Student: How does a binder grip a surface where greasy side chains sit among positive charges and exposed backbone? That is the problem at this site on a bacterial DUF192 domain-containing protein.

The target sequence is: MPKITITNQHEANITEVELANTATLRLQGLLGRKALTMQQGLLILPCNSVHTFGMKFPIDVVYLNKKNQVIKIVNALKPTRMSGCLRASKVLELASGSAQINSIKKGDTLSW

The starting minibinder, 91 residues long, is: DSEKYRKLAVKFGEELFKRGSKDYQIGFALLMEAHEKFSVEALEKNFDKILDIHQEAFDAVEDKGDLDDEEMFAFFKKLFDAAVKEVEENQ

Here is the predicted structure of the unmutated complex.
């Protein structure tokens, strides 16, 4: 799985983000993992929703529009839940707490 | 059978994607939860019906904009109940 570094205009730096841009990678998601570190994440595209069925740990969910602007953040989405943002075109999944620690906020523009 | 299920799930997601869906992750959850109740064969038999149920449900909410997470979960429960009913009737 290819890895990218995600930054925002405020010097957030998430260095071990995996890109899920194929049907198999999107299906797999984070399933089978025990945890994420604060530097790990999964960027899913195109995508406007997530589920945590089969997950063992909570995640932060960051929704991006086509211009890579953050339009919704869900902190600590628990297992066996779901979330969506119908206007989103990409979803960034992070370790629970990572969005806050990296100062990722609604209105930010992310780049990679 | 694990491999057979994964191939079906990939195909399901690809069909949703071909239909322009960015909500295919909810479709994966739908199929995954249905697999807890039904065989892969039953899901294969009803593949197109489940796709149509998912598509029609999301077409109906497309213009509403943002659903909060409680609304999304309630929406999923209705979607799941509809899919379960269809598969039960056509196993």
């Amino acid at each position: 799985m290819p890895k990218i570094t995600i930054t925002n205009q405020h010097e957030a730096n998430i260095t071990e983000v995996e890109l899920a841009n194929t049907a198999t990678l999107r299906l797999q998601g984070l399933l089978g993992r025990k945890a994420l570190t604060m530097q790990q994440g999964l960027l899913i595209l195109p995508c406007n929703s997530v589920h945590t069925f089969g997950m063992k740990f909570p995640i932060d969910v960051v929704y991006l529009n086509k211009k890579n602007q953050v339009i919704k953040i869900v902190n600590a989405l628990k297992p066996t839940r779901m979330s969506g943002c119908l206007r989103a075109s990409k979803v960034l999944e992070l370790a629970s707490g990572s969005a806050q620690i990296n100062s990722i906020k609604k209105g930010d523009t992310l780049s990679w | 059978d694990s491999e057979k299920y994964r191939k079906l799930a990939v195909k399901f997601g690809e069909e949703l994607f071909k239909r322009g869906s960015k909500d295919y992750q909810i479709g994966f959850a739908l199929l995954m939860e249905a697999h807890e109740k039904f065989s892969v064969e039953a899901l294969e038999k009803n593949f197109d019906k489940i796709l149509d149920i998912h598509q029609e449900a999301f077409d109906a909410v497309e213009d509403k904009g943002d659903l909060d997470d409680e609304e999304m979960f309630a929406f999923f429960k209705k979607l799941f109940d509809a899919a379960v009913k269809e598969v039960e009737e056509n196993q």

Tutor: It has to cover the greasy parts while leaving the polar groups with partners or access to water. None of these binders has been made or tested; structures and binding effects alike are predictions.

Student: The first round is I26T, in binder helix 2, where isoleucine rests against target S49 and M82. Is that a gain or a loss for binding, in your view?

Tutor: A predicted loss. Threonine keeps M82 but lets go of S49, and contacts with target A23, N48 and F53 disappear elsewhere. The smaller, more polar side chain probably fills this spot less well.

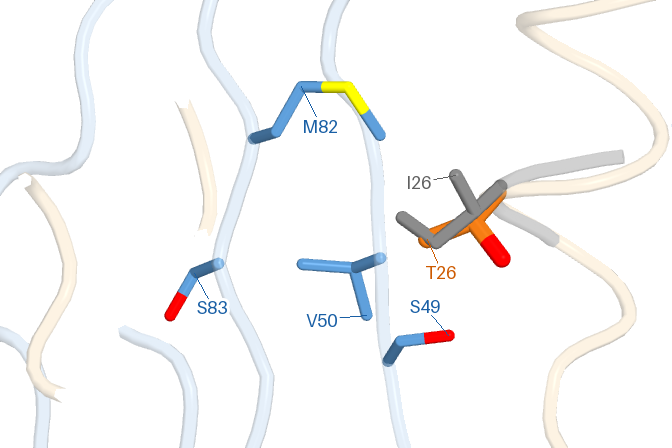
I26T beside target S49, V50, M82 and S83, with the old side chain gray, the new one orange and target residues blue. Only one of the repeated predictions is pictured each time, with dashes for its possible hydrogen bonds; the description keeps to bonds found in a majority of the models.

Student: Binder A9, in helix 1, lies against target L27. Is binding impaired by A9F?

Tutor: Yes, severely, by prediction. No reliable bound arrangement emerges, so there are no new contacts to read. A phenyl ring may simply not fit where the methyl group sits.

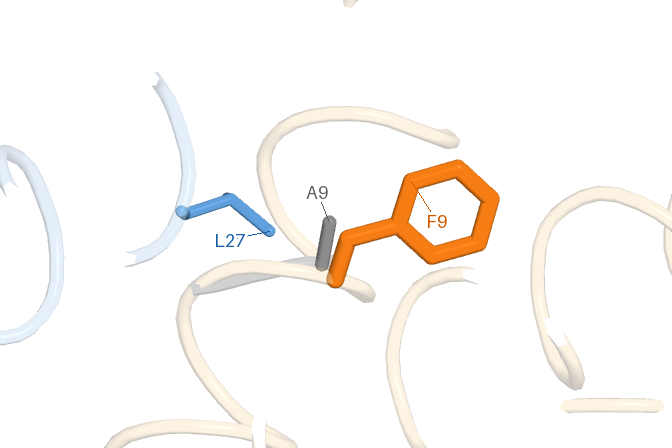
A9F with target L27.

Student: Binder D69, in helix 4, forms a salt bridge with target K72 and a hydrogen bond to target S83. Does the D69L variant bind more tightly than the best design so far?

Tutor: No, it is predicted to bind far less tightly, and its placement is uncertain. Leucine can make neither polar interaction, which plausibly explains the drop.

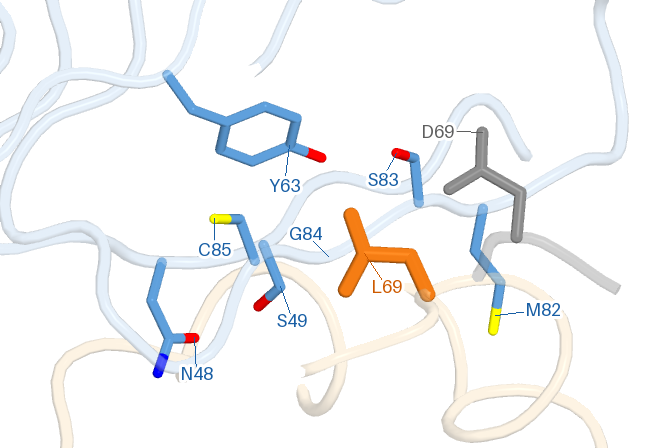
D69L laid onto the earlier design's pose, with target N48, S49, Y63, M82, S83, G84 and C85.

Student: Binder R6, in helix 1, only grazes target L27. Would R6L disrupt binding?

Tutor: Yes, modelled binding is badly disrupted, leaving no trustworthy complex. So faint an original contact doesn't explain so large an effect.

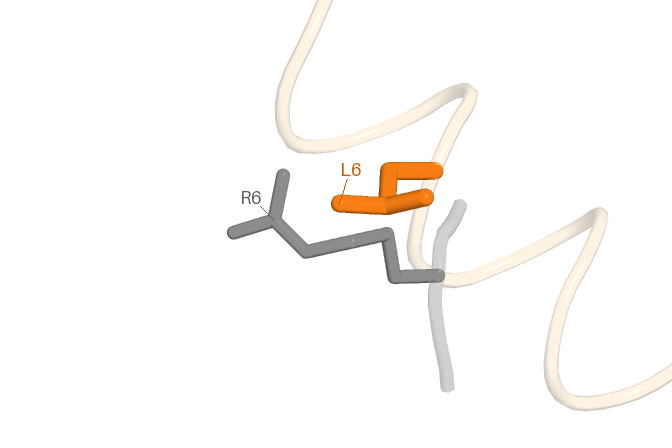
R6L, with no target residue close enough to be drawn.

Student: Would you expect D69F, replacing the aspartate that pairs with target K72 and S83, to destabilise the complex?

Tutor: Yes, I expect it to be greatly destabilised. The binder finds no convincing position, perhaps because a bulky, uncharged ring offers neither partner a substitute for the carboxylate.

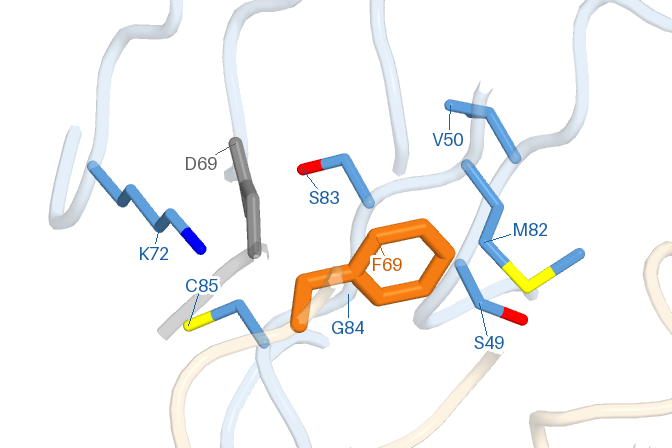
D69F laid onto the earlier design's pose, with target S49, V50, K72, M82, S83, G84 and C85.

Student: D69Y swaps that same partner of target K72 and S83 for a ring with a hydroxyl. Does binding rise?

Tutor: No, predicted binding falls steeply, again without a dependable structure. Tyrosine can hydrogen-bond, but like leucine and phenylalanine it lacks the negative charge, which suggests that the charge matters.

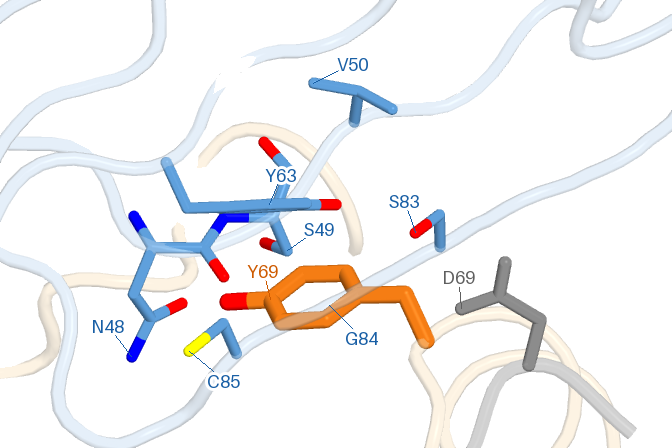
D69Y laid onto the earlier design's pose, with target N48, S49, V50, Y63, S83, G84 and C85.

Student: Binder F28, in helix 2, leans on target R26 and L27. Is F28V a gain or a loss?

Tutor: Seemingly neither; the prediction is a wash, so phenylalanine stays. Valine only brushes target L27 and H51. Binder Y24 picks up contact with L27 as binder A9 loses it, so repacking may offset the missing ring.

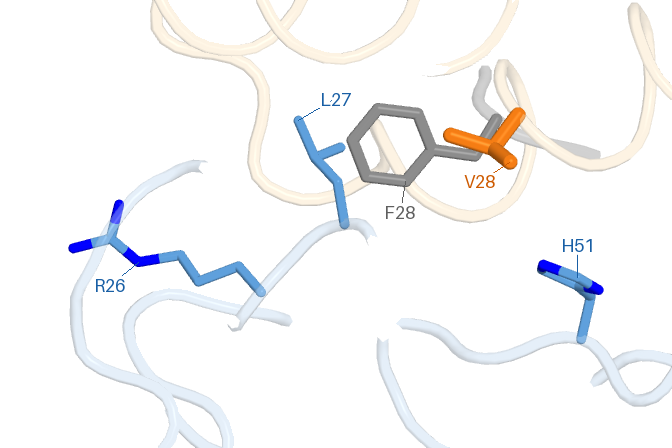
F28V with target R26, L27 and H51.

Student: Binder F58, in helix 3, sits against target L86. Is binding impaired by F58L?

Tutor: Yes, computed binding is heavily impaired, and the docking is unresolved. Leucine is also hydrophobic, so the ring's reach or shape probably counts, either against L86 or within the binder.

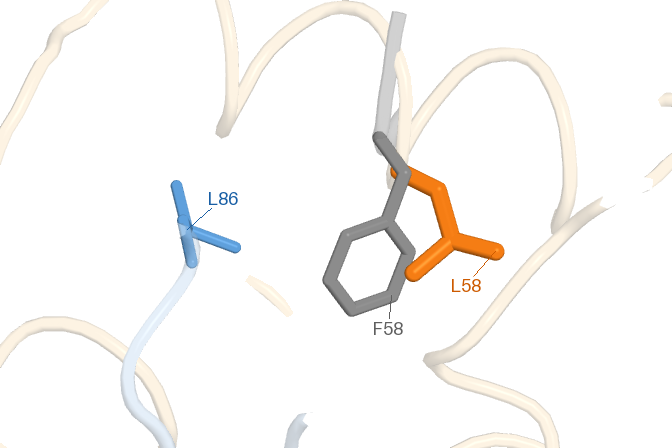
F58L with target L86.

Student: Binder loop residue K22 touches target P46, C47 and N48, and its backbone hydrogen-bonds to that of N48. Does the K22T variant bind more tightly?

Tutor: No, much less tightly in the prediction, with no clear binding mode. Threonine is short and branches near the backbone, so it may both lose packing and distort the loop.

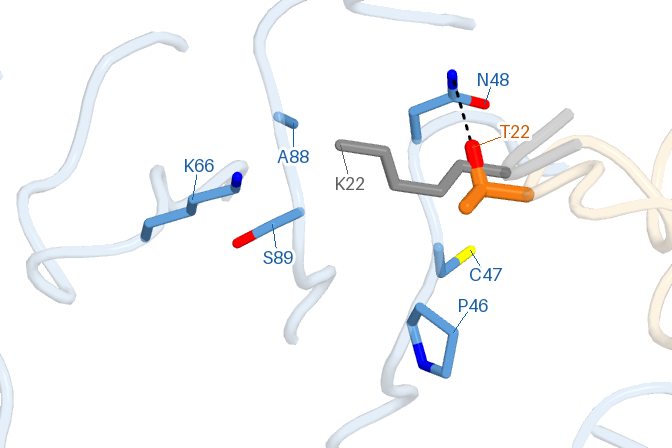
K22T with target P46, C47, N48, K66, A88 and S89.

Student: Binder G65, in another loop, just skims target L86. Would G65L disrupt binding?

Tutor: Yes, the predicted disruption is large, and the binder cannot be placed reliably. Glycine permits tight approaches and unusual backbone angles, and this loop may need either.

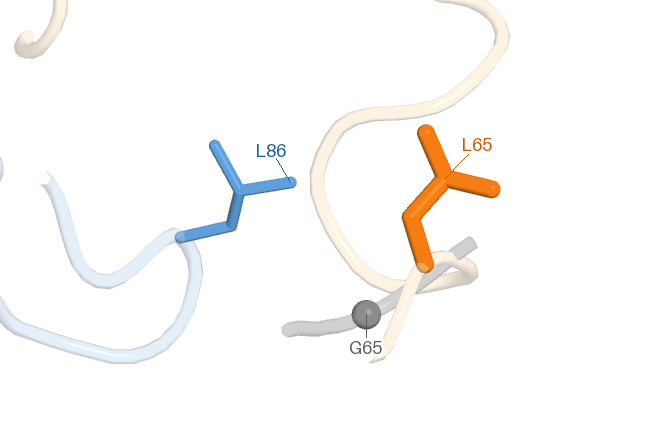
G65L with target L86.

Student: Binder loop residue Y24 contacts target R26, P46 and C47, and hydrogen-bonds to the P46 backbone. Would you expect Y24S to destabilise the complex?

Tutor: No, the complex is predicted to be greatly stabilised, and this replaces the start as the best design so far. Serine keeps only the R26 contact. Binder K22 trades its packing against target P46 and C47 for a backbone hydrogen bond with C47, binder V61 reaches target L86, and binder D23 loses its bond to target N48. Removing the ring may let the loop settle better.

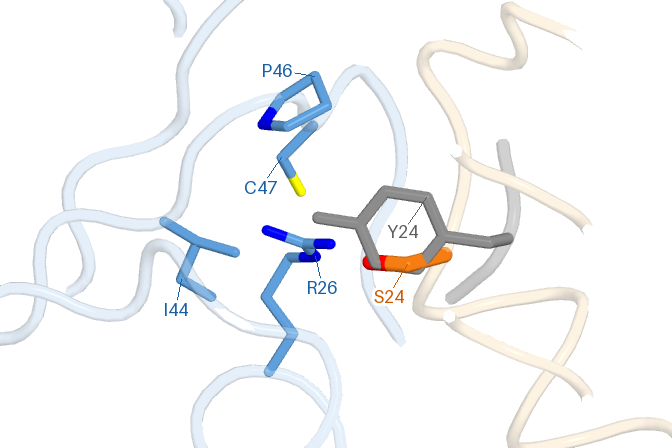
Y24S with target R26, I44, P46 and C47.

Student: With Y24S in place, binder D69 touches and hydrogen-bonds to target S83. Does binding rise after D69E?

Tutor: Yes, predicted binding rises, and the mutation is carried forward. Glutamate lies along target R81 and forms a salt bridge with it. Target K72 gains a salt bridge from binder D66 and a hydrogen bond from the backbone of binder L67. Unlike the uncharged replacements, glutamate keeps the carboxylate, and its extra length probably brings R81 within reach.

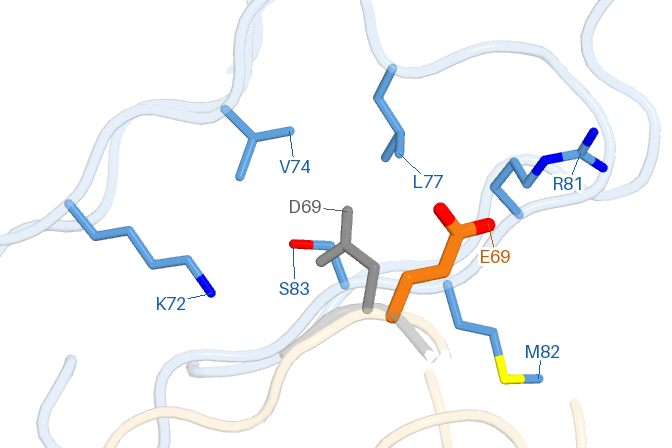
D69E with target K72, V74, L77, R81, M82 and S83.

Student: Binder F17, in helix 1, rests on target P46. Would you call F17D a gain or a loss?

Tutor: A predicted gain, so it joins Y24S and D69E in the best design so far. Aspartate forms a salt bridge with target R26, which also gains a hydrogen bond from binder S24 and packing from binder Q25. Binder A29 meets target F53, while contacts with target A23 and V50 go. Satisfying the arginine seems worth more than covering the proline.

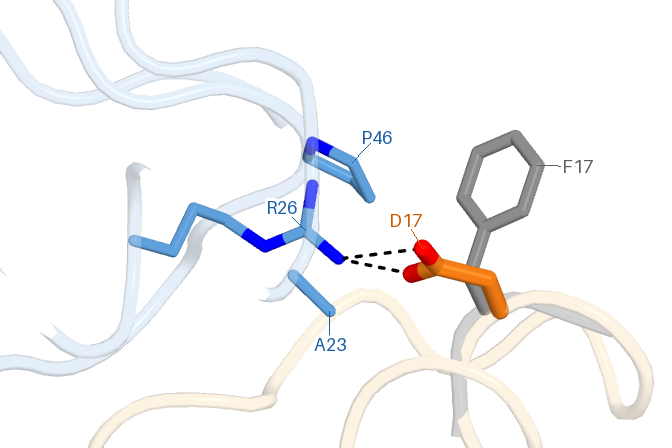
F17D with target A23, R26 and P46.

Student: Binder F28 still lies against target R26 and L27. Is binding impaired by F28M?

Tutor: Yes, modelled binding is impaired. Methionine touches both residues, but binder K22 loses hydrogen bonds to target C47 and L86, and binder E69 loses packing against target R81. Since valine is tolerated in the starting design, losing the ring may not be the whole cause; methionine's flexibility or the changed surroundings could contribute.

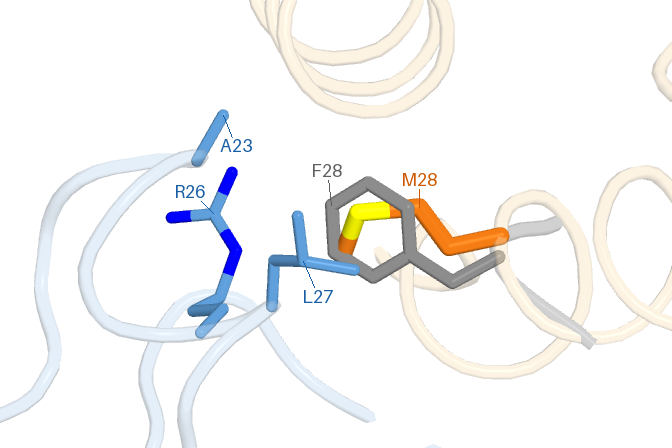
F28M with target A23, R26 and L27.

Student: Binder E14, in helix 1, now hardly reaches target A23. Does the E14F variant bind more tightly than the best design so far?

Tutor: No, it is computed to bind far less tightly, with no credible arrangement of the pair. The contacts don't account for this.

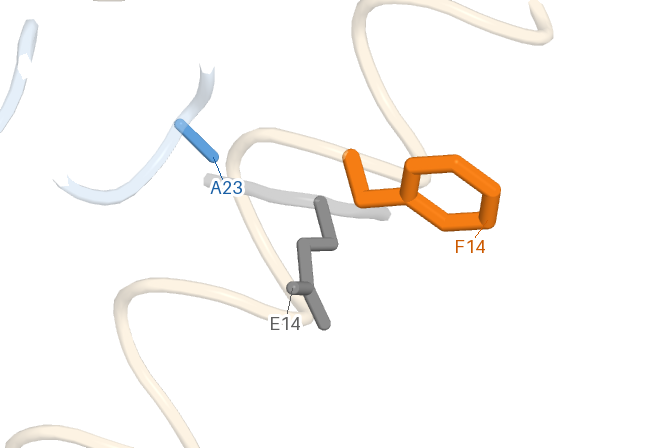
E14F with target A23.

Student: Binder V61, in helix 3, contacts target L86. Would V61I disrupt binding?

Tutor: No, predicted binding looks undisturbed, and valine stays. Isoleucine still meets L86. Contacts appear at target T24 and V50, while binder K22 loses its bond to the L86 backbone. There seems to be room for the extra carbon, but no net reward.

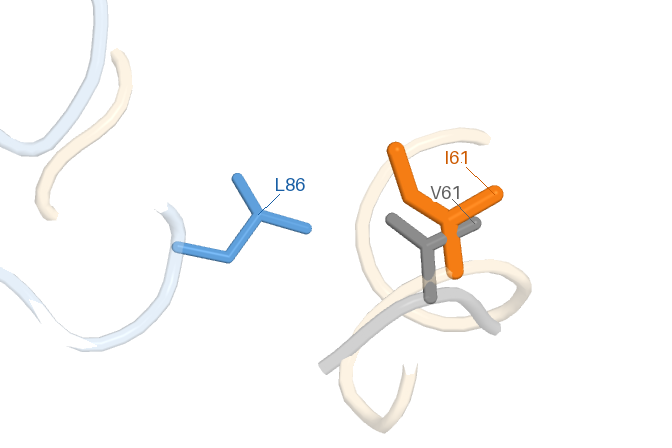
V61I with target L86.

Student: Binder G13, in helix 1, makes only glancing contact with target A23 and R26. Would you expect G13I to destabilise the complex?

Tutor: Yes, strong destabilisation is expected. Isoleucine presses on target A23 and L27, and some contacts form elsewhere, but binder A9 loses L27 and binder K22 loses its bonds to target C47 and L86. The added bulk probably wedges the binder out of position.

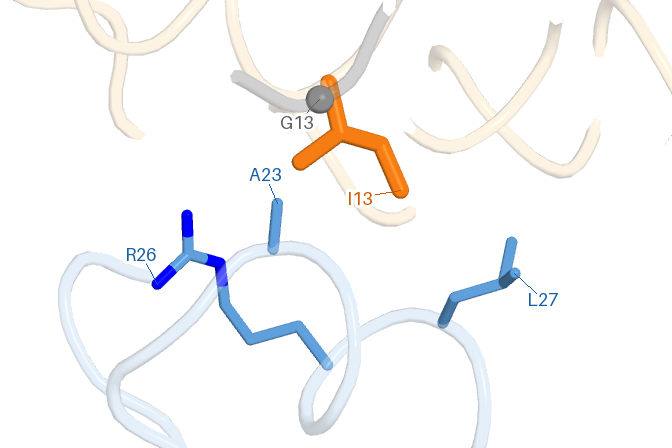
G13I with target A23, R26 and L27.

Student: Binder K22 now touches target N48 and S89, pairs its backbone with target C47 and N48, and hydrogen-bonds to the backbones of target L86 and A88. Does binding rise after K22R?

Tutor: No, predicted binding stays about flat, so lysine remains. Arginine keeps most of those interactions, exchanging the C47 hydrogen bond for packing against target P46 and C47. Unlike threonine, it is long and positive, which may be what this position needs.

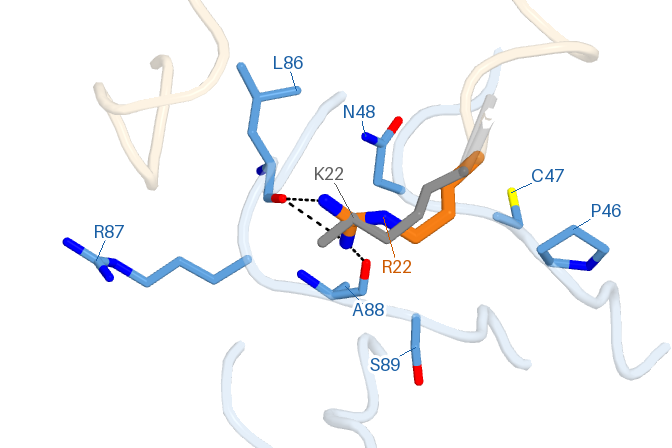
K22R with target P46, C47, N48, L86, R87, A88 and S89.

Student: Which design comes out best overall?

Tutor: The one carrying F17D, Y24S and D69E, which is predicted to bind far better than the start, with a confidently modelled interface.

Its sequence is: DSEKYRKLAVKFGEELDKRGSKDSQIGFALLMEAHEKFSVEALEKNFDKILDIHQEAFDAVEDKGDLDEEEMFAFFKKLFDAAVKEVEENQ

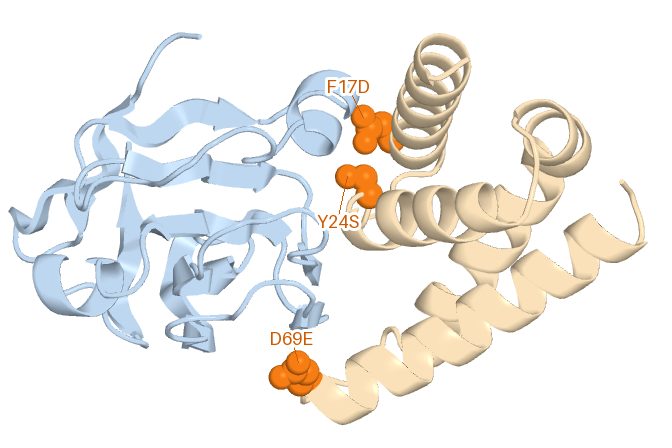
The whole final complex, with the target pale blue, the binder pale orange and the side chains that differ from the start as orange spheres.

Student: So what does this target want from a binder?

Tutor: The predictions favor acids facing its positive charges: binder D17 at target R26, binder E69 at target R81, and binder D66 at target K72. They favor a small polar residue at binder position 24 and a long, positive one at 22, in a loop that hydrogen-bonds to the target's backbone.

Hydrophobic packing completes the modelled interface. Binder F58 and valine or isoleucine at 61 cover target L86, binder I26 meets target S49, binder A29 and M32 cover target F53, and binder F73 and F76 meet target M82.

The predictions argue against bulk at binder positions 9, 13 and 65, threonine at 22 or 26, methionine at 28 and leucine at 58. They also disfavor swapping the charges at binder positions 6, 14 and 69 for greasy side chains, even where the original scarcely meets the target.